Side-chain swaps in a nanobody against ParE

The target was the plasmid stabilization protein ParE from the Terrabacteria group.

Target sequence: MAFAMAAYDIEIADLAVEELKGIRVNDRRRVVDAIRNQLTHQPTVTTRNRKRLESAVPEFEHTPPVWELRVGEYRVFYDVDETGQVVYVRAVRRKQPGQTTEDIIA

Starting nanobody, numbered sequentially along the chain: EVQLVESGGRLVRTGGSLRLSCAASGRTSSFIKMGWFRQAPGKEREVVAAISVGSGRTWHADFVKGRFTISRDNAKNTVYLQMNSLKPEDTAVYYCAAGAFGYGRLDGLYYWGQGTQVTVSS

All structures and binding outcomes described here were computed, and none was measured.

The first design made two swaps in the nanobody's CDR3, R105L and D107G. R105 had formed a salt bridge with target D14, while D107 only grazed target V17, E18 and K21. Predicted binding was essentially unchanged, and the starting sequence was retained. Neither new residue kept a steady contact, but binder R57 gained hydrogen bonds to target Q85, and binder Y103 settled against target A13. These gains may have offset the lost salt bridge.

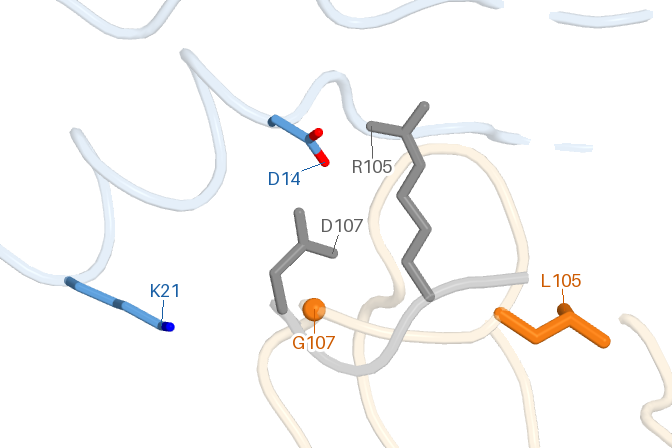
Binder swaps R105L and D107G, with old side chains in gray, new ones in orange, and target D14 and K21 in blue. In every panel, a dashed line is a polar contact in that particular model; the text goes by what most predictions agree on, which may be fewer bonds.

The next design combined K33R in CDR1 with G102Y and Y103F in CDR3. Target E11 had formed a salt bridge with K33 and lain against Y103, while G102 brushed target E11, I12 and V17. Predicted binding was weaker. The nanobody could not be placed reliably, so no contacts showed which swap was responsible.

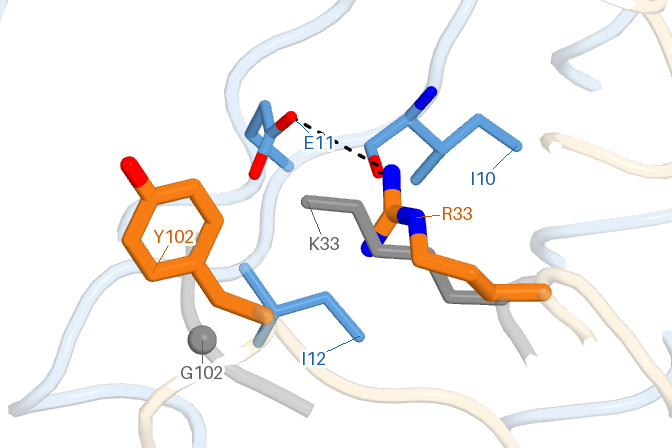
Binder swaps K33R and G102Y, with target I10, E11 and I12.

S52R in CDR2 was then tried with Y103I and D107T. S52 had hydrogen-bonded to target D9, Y103 had rested on target E11, and D107 had made only glancing contact. The modelled interface deteriorated, leaving no dependable binding geometry. Arginine may have been too large for the serine's place, although the other swaps could also have contributed.

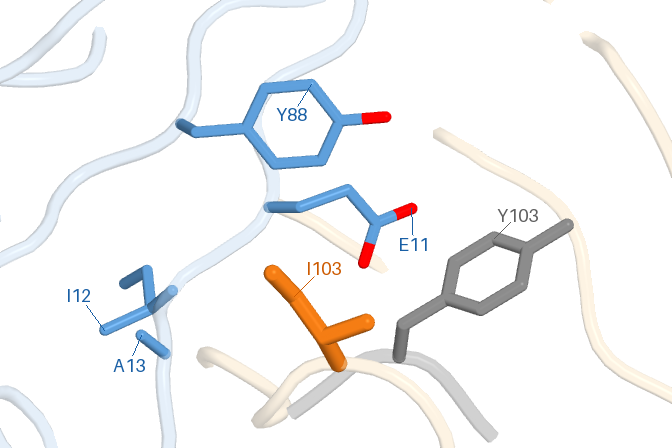
Binder swap Y103I, with target E11, I12, A13 and Y88.

Another design carried I32D, S55I and R105I. These replaced a nonpolar contact with target I10, a hydrogen bond to target D9 and the salt bridge with target D14, respectively. Predicted binding was reduced, and the arrangement of the complex became uncertain. Each swap removed the chemistry that had matched its partner, so any of them could have been costly.

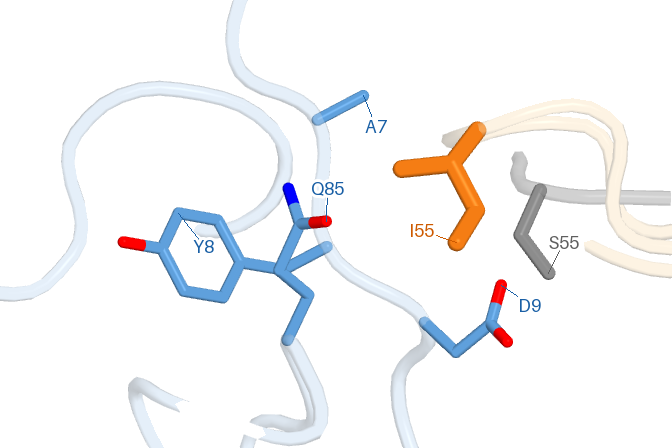
Binder swap S55I, with target A7, Y8, D9 and Q85.

K33R was next made alone in the starting sequence, replacing the lysine that paired with target E11. Predicted binding was improved, and this became the best design so far. R33 kept the salt bridge and added a hydrogen bond to the backbone of target I10. Arginine's broad guanidinium group can donate hydrogen bonds in several directions, which probably let it engage both an acidic side chain and the backbone of this strand. The earlier loss with K33R therefore seemed to involve its companions, G102Y and Y103F.

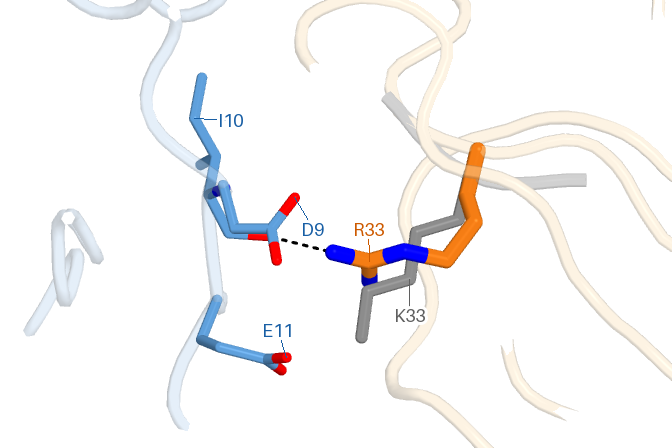
Binder swap K33R, with target D9, I10 and E11.

With R33 in place, binder Y103 lay against target D9, and the following design made the swap Y103L. It was predicted to destabilize the complex. L103 only skimmed target E11, suggesting that the shorter, branched side chain could not reproduce the tyrosine's contact with the strand.

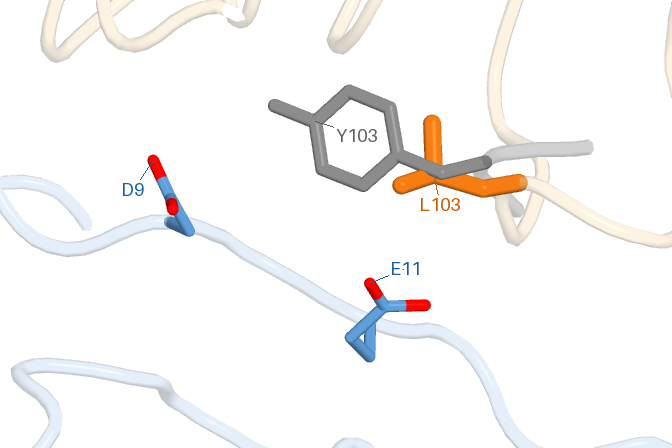
Binder swap Y103L, with target D9 and E11.

R33Y and Y103F were then paired. R33 had bonded to target E11 and the I10 backbone, and Y103 had touched target D9. The modelled interface deteriorated, and no trustworthy placement emerged. Tyrosine cannot supply arginine's positive charge, a plausible cost beside an acidic strand, though the loss of the Y103 hydroxyl may also have mattered.

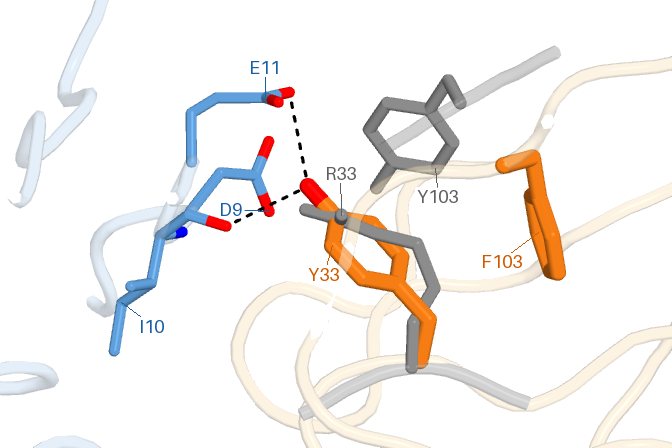
Binder swaps R33Y and Y103F, with target D9, I10 and E11.

The single swap S30K changed a CDR1 serine whose backbone hydrogen-bonded to D33 on a target helix. Predicted binding was weaker, and the model was too uncertain to assign new contacts. That helix also carries R29 and R36, so a long, positive side chain may have met repulsion or crowding.

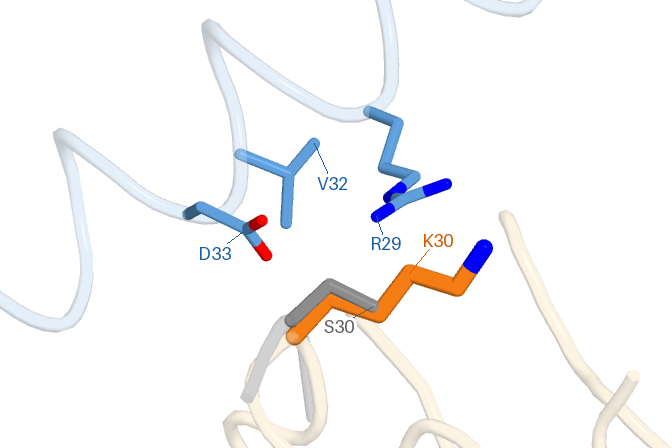
Binder swap S30K, with target R29, V32 and D33.

The next design joined S30I and F31I with the reversal R33K. S30 and F31 had made backbone hydrogen bonds to target D33 and R36, respectively, and R33 had engaged target I10 and E11. Together the swaps reduced predicted binding. I30 leaned on target R29 in place of the bond to D33, I31 preserved the bond to target R36, and K33 kept only the salt bridge. Undoing the earlier arginine gain probably explained part of the loss.

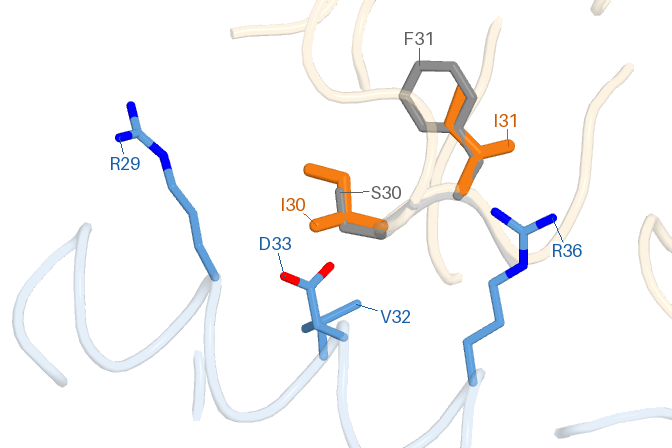
Binder swaps S30I and F31I, with target R29, V32, D33 and R36.

F31L was tested alone, at the residue whose backbone bonded to target R36. The swap was predicted to destabilize the complex, and the nanobody had no well-defined position. A backbone bond does not itself require phenylalanine, so the contacts did not explain this result. The ring may have helped to hold CDR1 in shape.

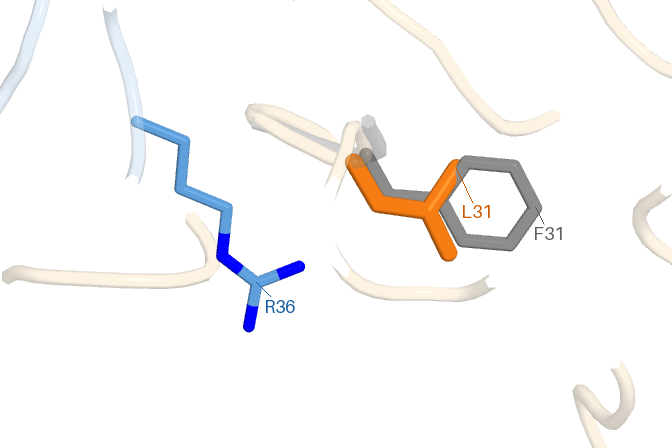
Binder swap F31L, with target R36.

G102N and L106T followed, still on the K33R background. G102 had scarcely reached target E11, and L106 had no persistent target contact. Predicted binding was stronger, and both swaps joined the best design so far. N102 nestled against target I12 and hydrogen-bonded to its backbone, while the backbone of binder D107 gained a bond to target K21. T106 still had no steady partner. The new amide contact was the likelier cause, although an effect of T106 on loop shape could not be excluded.

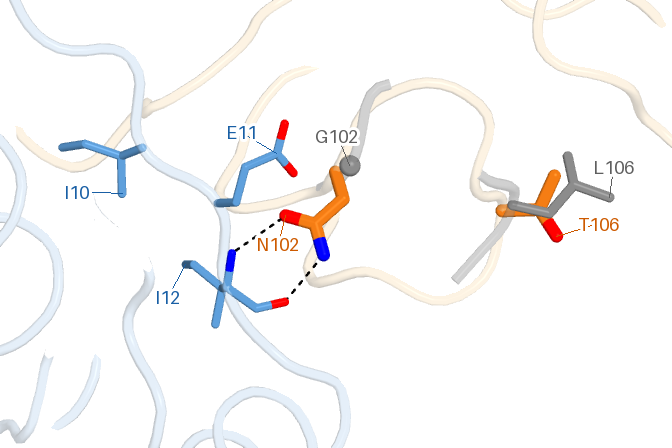
Binder swaps G102N and L106T, with target I10, E11 and I12.

G54H, S55Y and G108E then enlarged three small residues. S55 had sat against target A7 and D9, with G54 lightly touching target A7 and T40, and G108 lightly touching target V17 and K21. Predicted binding was greatly reduced, with no reliable model of the complex. The larger side chains may not have fitted, or the loops may have needed the backbone freedom of glycine.

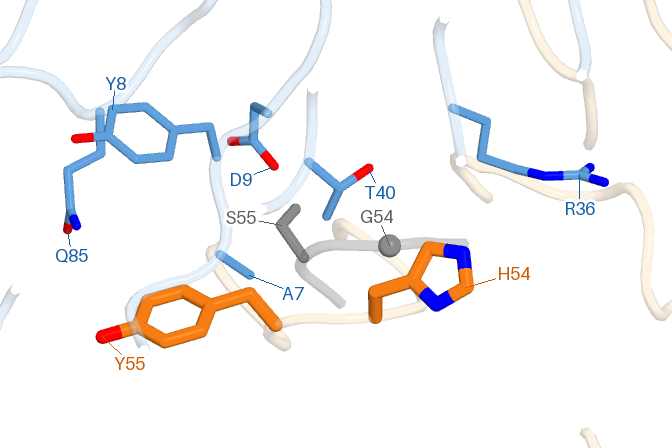
Binder swaps G54H and S55Y, with target A7, Y8, D9, R36, T40 and Q85.

A further design combined S30D, S52G and Y103D. By then S30 contacted target V32, while S52 and Y103 both hydrogen-bonded to target D9. Predicted binding stayed about level, and the swaps were not kept. D30 maintained the V32 contact, G52 lost its hold on the target, and D103 sat near the like charge of target E11. Elsewhere, binder I32 gained contact with target R36, binder R57 bonded to the backbone of target Q85, and binder R72 was no longer close to the positive R36. Gains and losses may have cancelled.

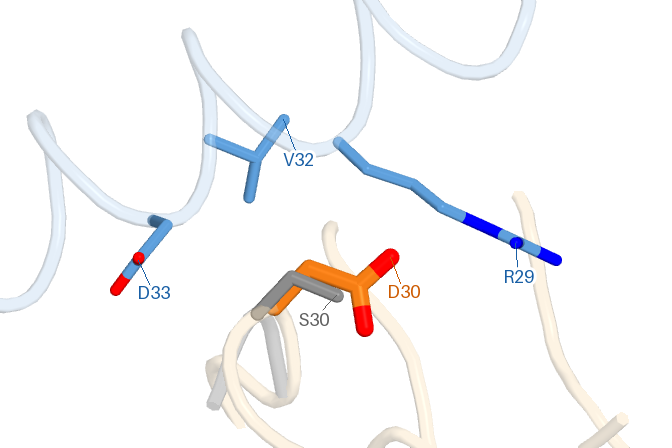
Binder swap S30D, with target R29, V32 and D33.

I32D, S55T and Y111F came next. I32 had fitted against target I10 and V32, S55 had adjoined target A7 and D9, and Y111 had just reached target R29. The modelled interface deteriorated sharply, and no clear binding mode remained. Placing a charge against nonpolar side chains was a likely penalty, consistent with the earlier design containing I32D. Both designs also altered S55, however, so neither isolated the cause.

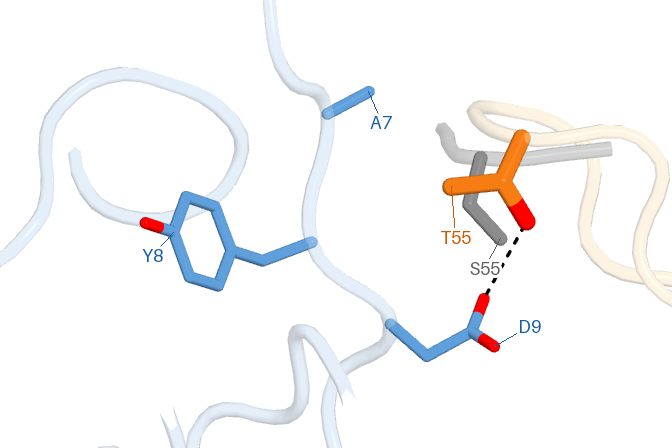
Binder swap S55T, with target A7, Y8 and D9.

S52R was then made alone, replacing the serine that hydrogen-bonded to target D9. Predicted binding was much weaker, even though R52 formed salt bridges with target D9 and E11. In CDR1, T28 lost its backbone bond to target R36, I32 lost contact with target V32, and R33 lost its bond to the backbone of target I10. Accommodating the long arginine probably displaced the neighbouring loop, costing more than the new charge pairs returned.

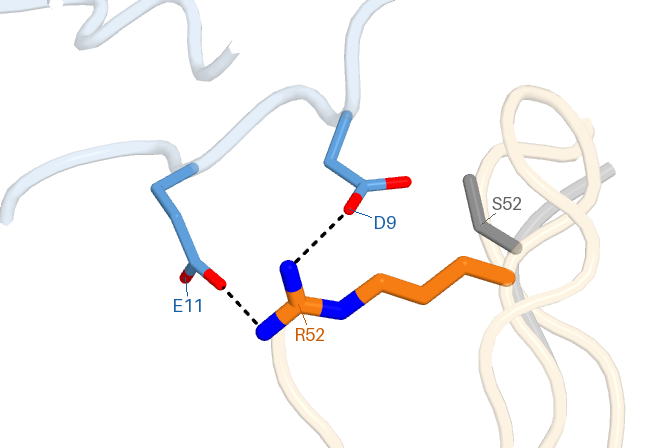
Binder swap S52R, with target D9 and E11.

Another design combined R27H, V53W and Y110F. R27, originally paired with target D33, now lay near the like charge of target R29. V53 touched target R36, and Y110 had no lasting target contact. Predicted binding was much stronger, and all three swaps entered the best design so far. H27 only grazed R29, W53 lay against R36, and F110 still lacked a steady partner. Binder I32 gained contact with R36, and binder S55 hydrogen-bonded to target D9. Binder R72 was no longer near R36, while binder D107 lost its bond to target K21. Reduced repulsion and a broad aromatic ring against arginine were plausible reasons, but no swap was tested separately.

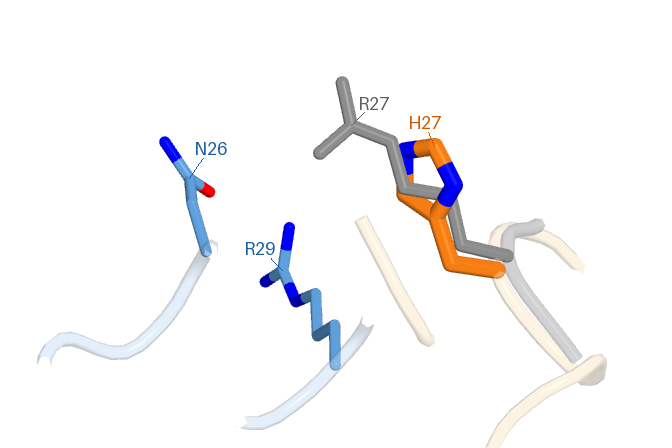
Binder swap R27H, with target N26 and R29.

N102D changed the asparagine that touched target E11 and I12 and hydrogen-bonded to the I12 backbone. This was predicted to destabilize the complex severely. D102 kept the hydrogen bond but brought a negative charge close to target E11 and D14. Binder E1 gained a salt bridge with target R29 and binder I32 reached target I12, while binder S30 lost contact with target V32. Because aspartate and asparagine are nearly the same size, charge repulsion was the most likely cause.

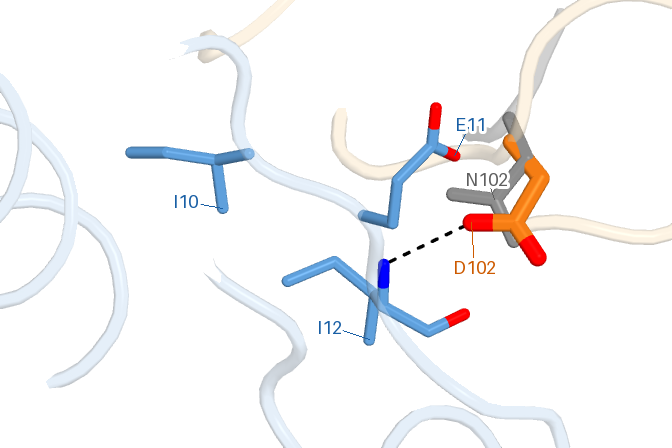
Binder swap N102D, with target I10, E11 and I12.

The best design overall carried R27H, K33R, V53W, G102N, L106T and Y110F. Its predicted binding was much stronger than that of the starting nanobody, and its interface was modelled with confidence.

Final sequence: EVQLVESGGRLVRTGGSLRLSCAASGHTSSFIRMGWFRQAPGKEREVVAAISWGSGRTWHADFVKGRFTISRDNAKNTVYLQMNSLKPEDTAVYYCAAGAFNYGRTDGLFYWGQGTQVTVSS

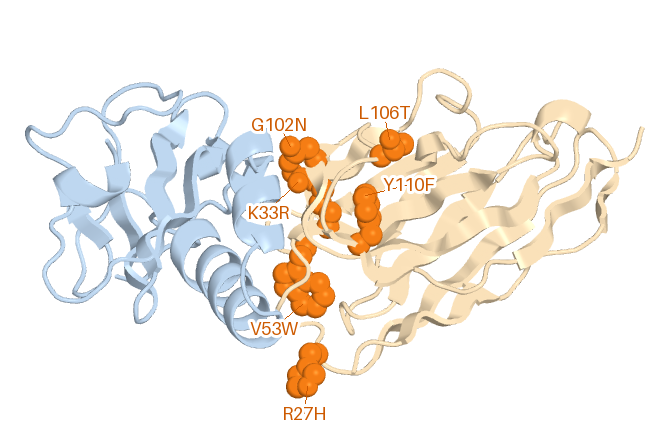
The whole final complex, with the target in pale blue, the binder in pale orange, and side chains that differ from the start as orange spheres.

Along the target's acidic strand, from D9 to I12, the predictions favor hydrogen-bonding side chains of the right size. Binder position 33 favors arginine, which reached the backbone of target I10 and, in the final model, paired with target D9. Position 102 favors neutral asparagine against target I12. Small serines at 52 and 55, together with binder R57 and Y103, surrounded target D9. Against the target's helices, the predictions favor CDR1 backbone bonds to target R36, phenylalanine retained at 31, and nonpolar isoleucine at 32 against target I10, V32 and R36. Tryptophan at 53 and histidine at 27 suited this arginine-rich face as part of a combined change. Binder L109, never varied, covered target L20, K21 and R28, whereas the salt bridge from binder R105 to target D14 appeared replaceable.

The predictions argue against a negative charge at binder position 102, lysine at 30, leucine at 31 or 103, and arginine at 52, even with the salt bridges it offers. With less certainty, because those swaps came in groups, they also disfavor aspartate at 32 and added bulk at 54 and 55.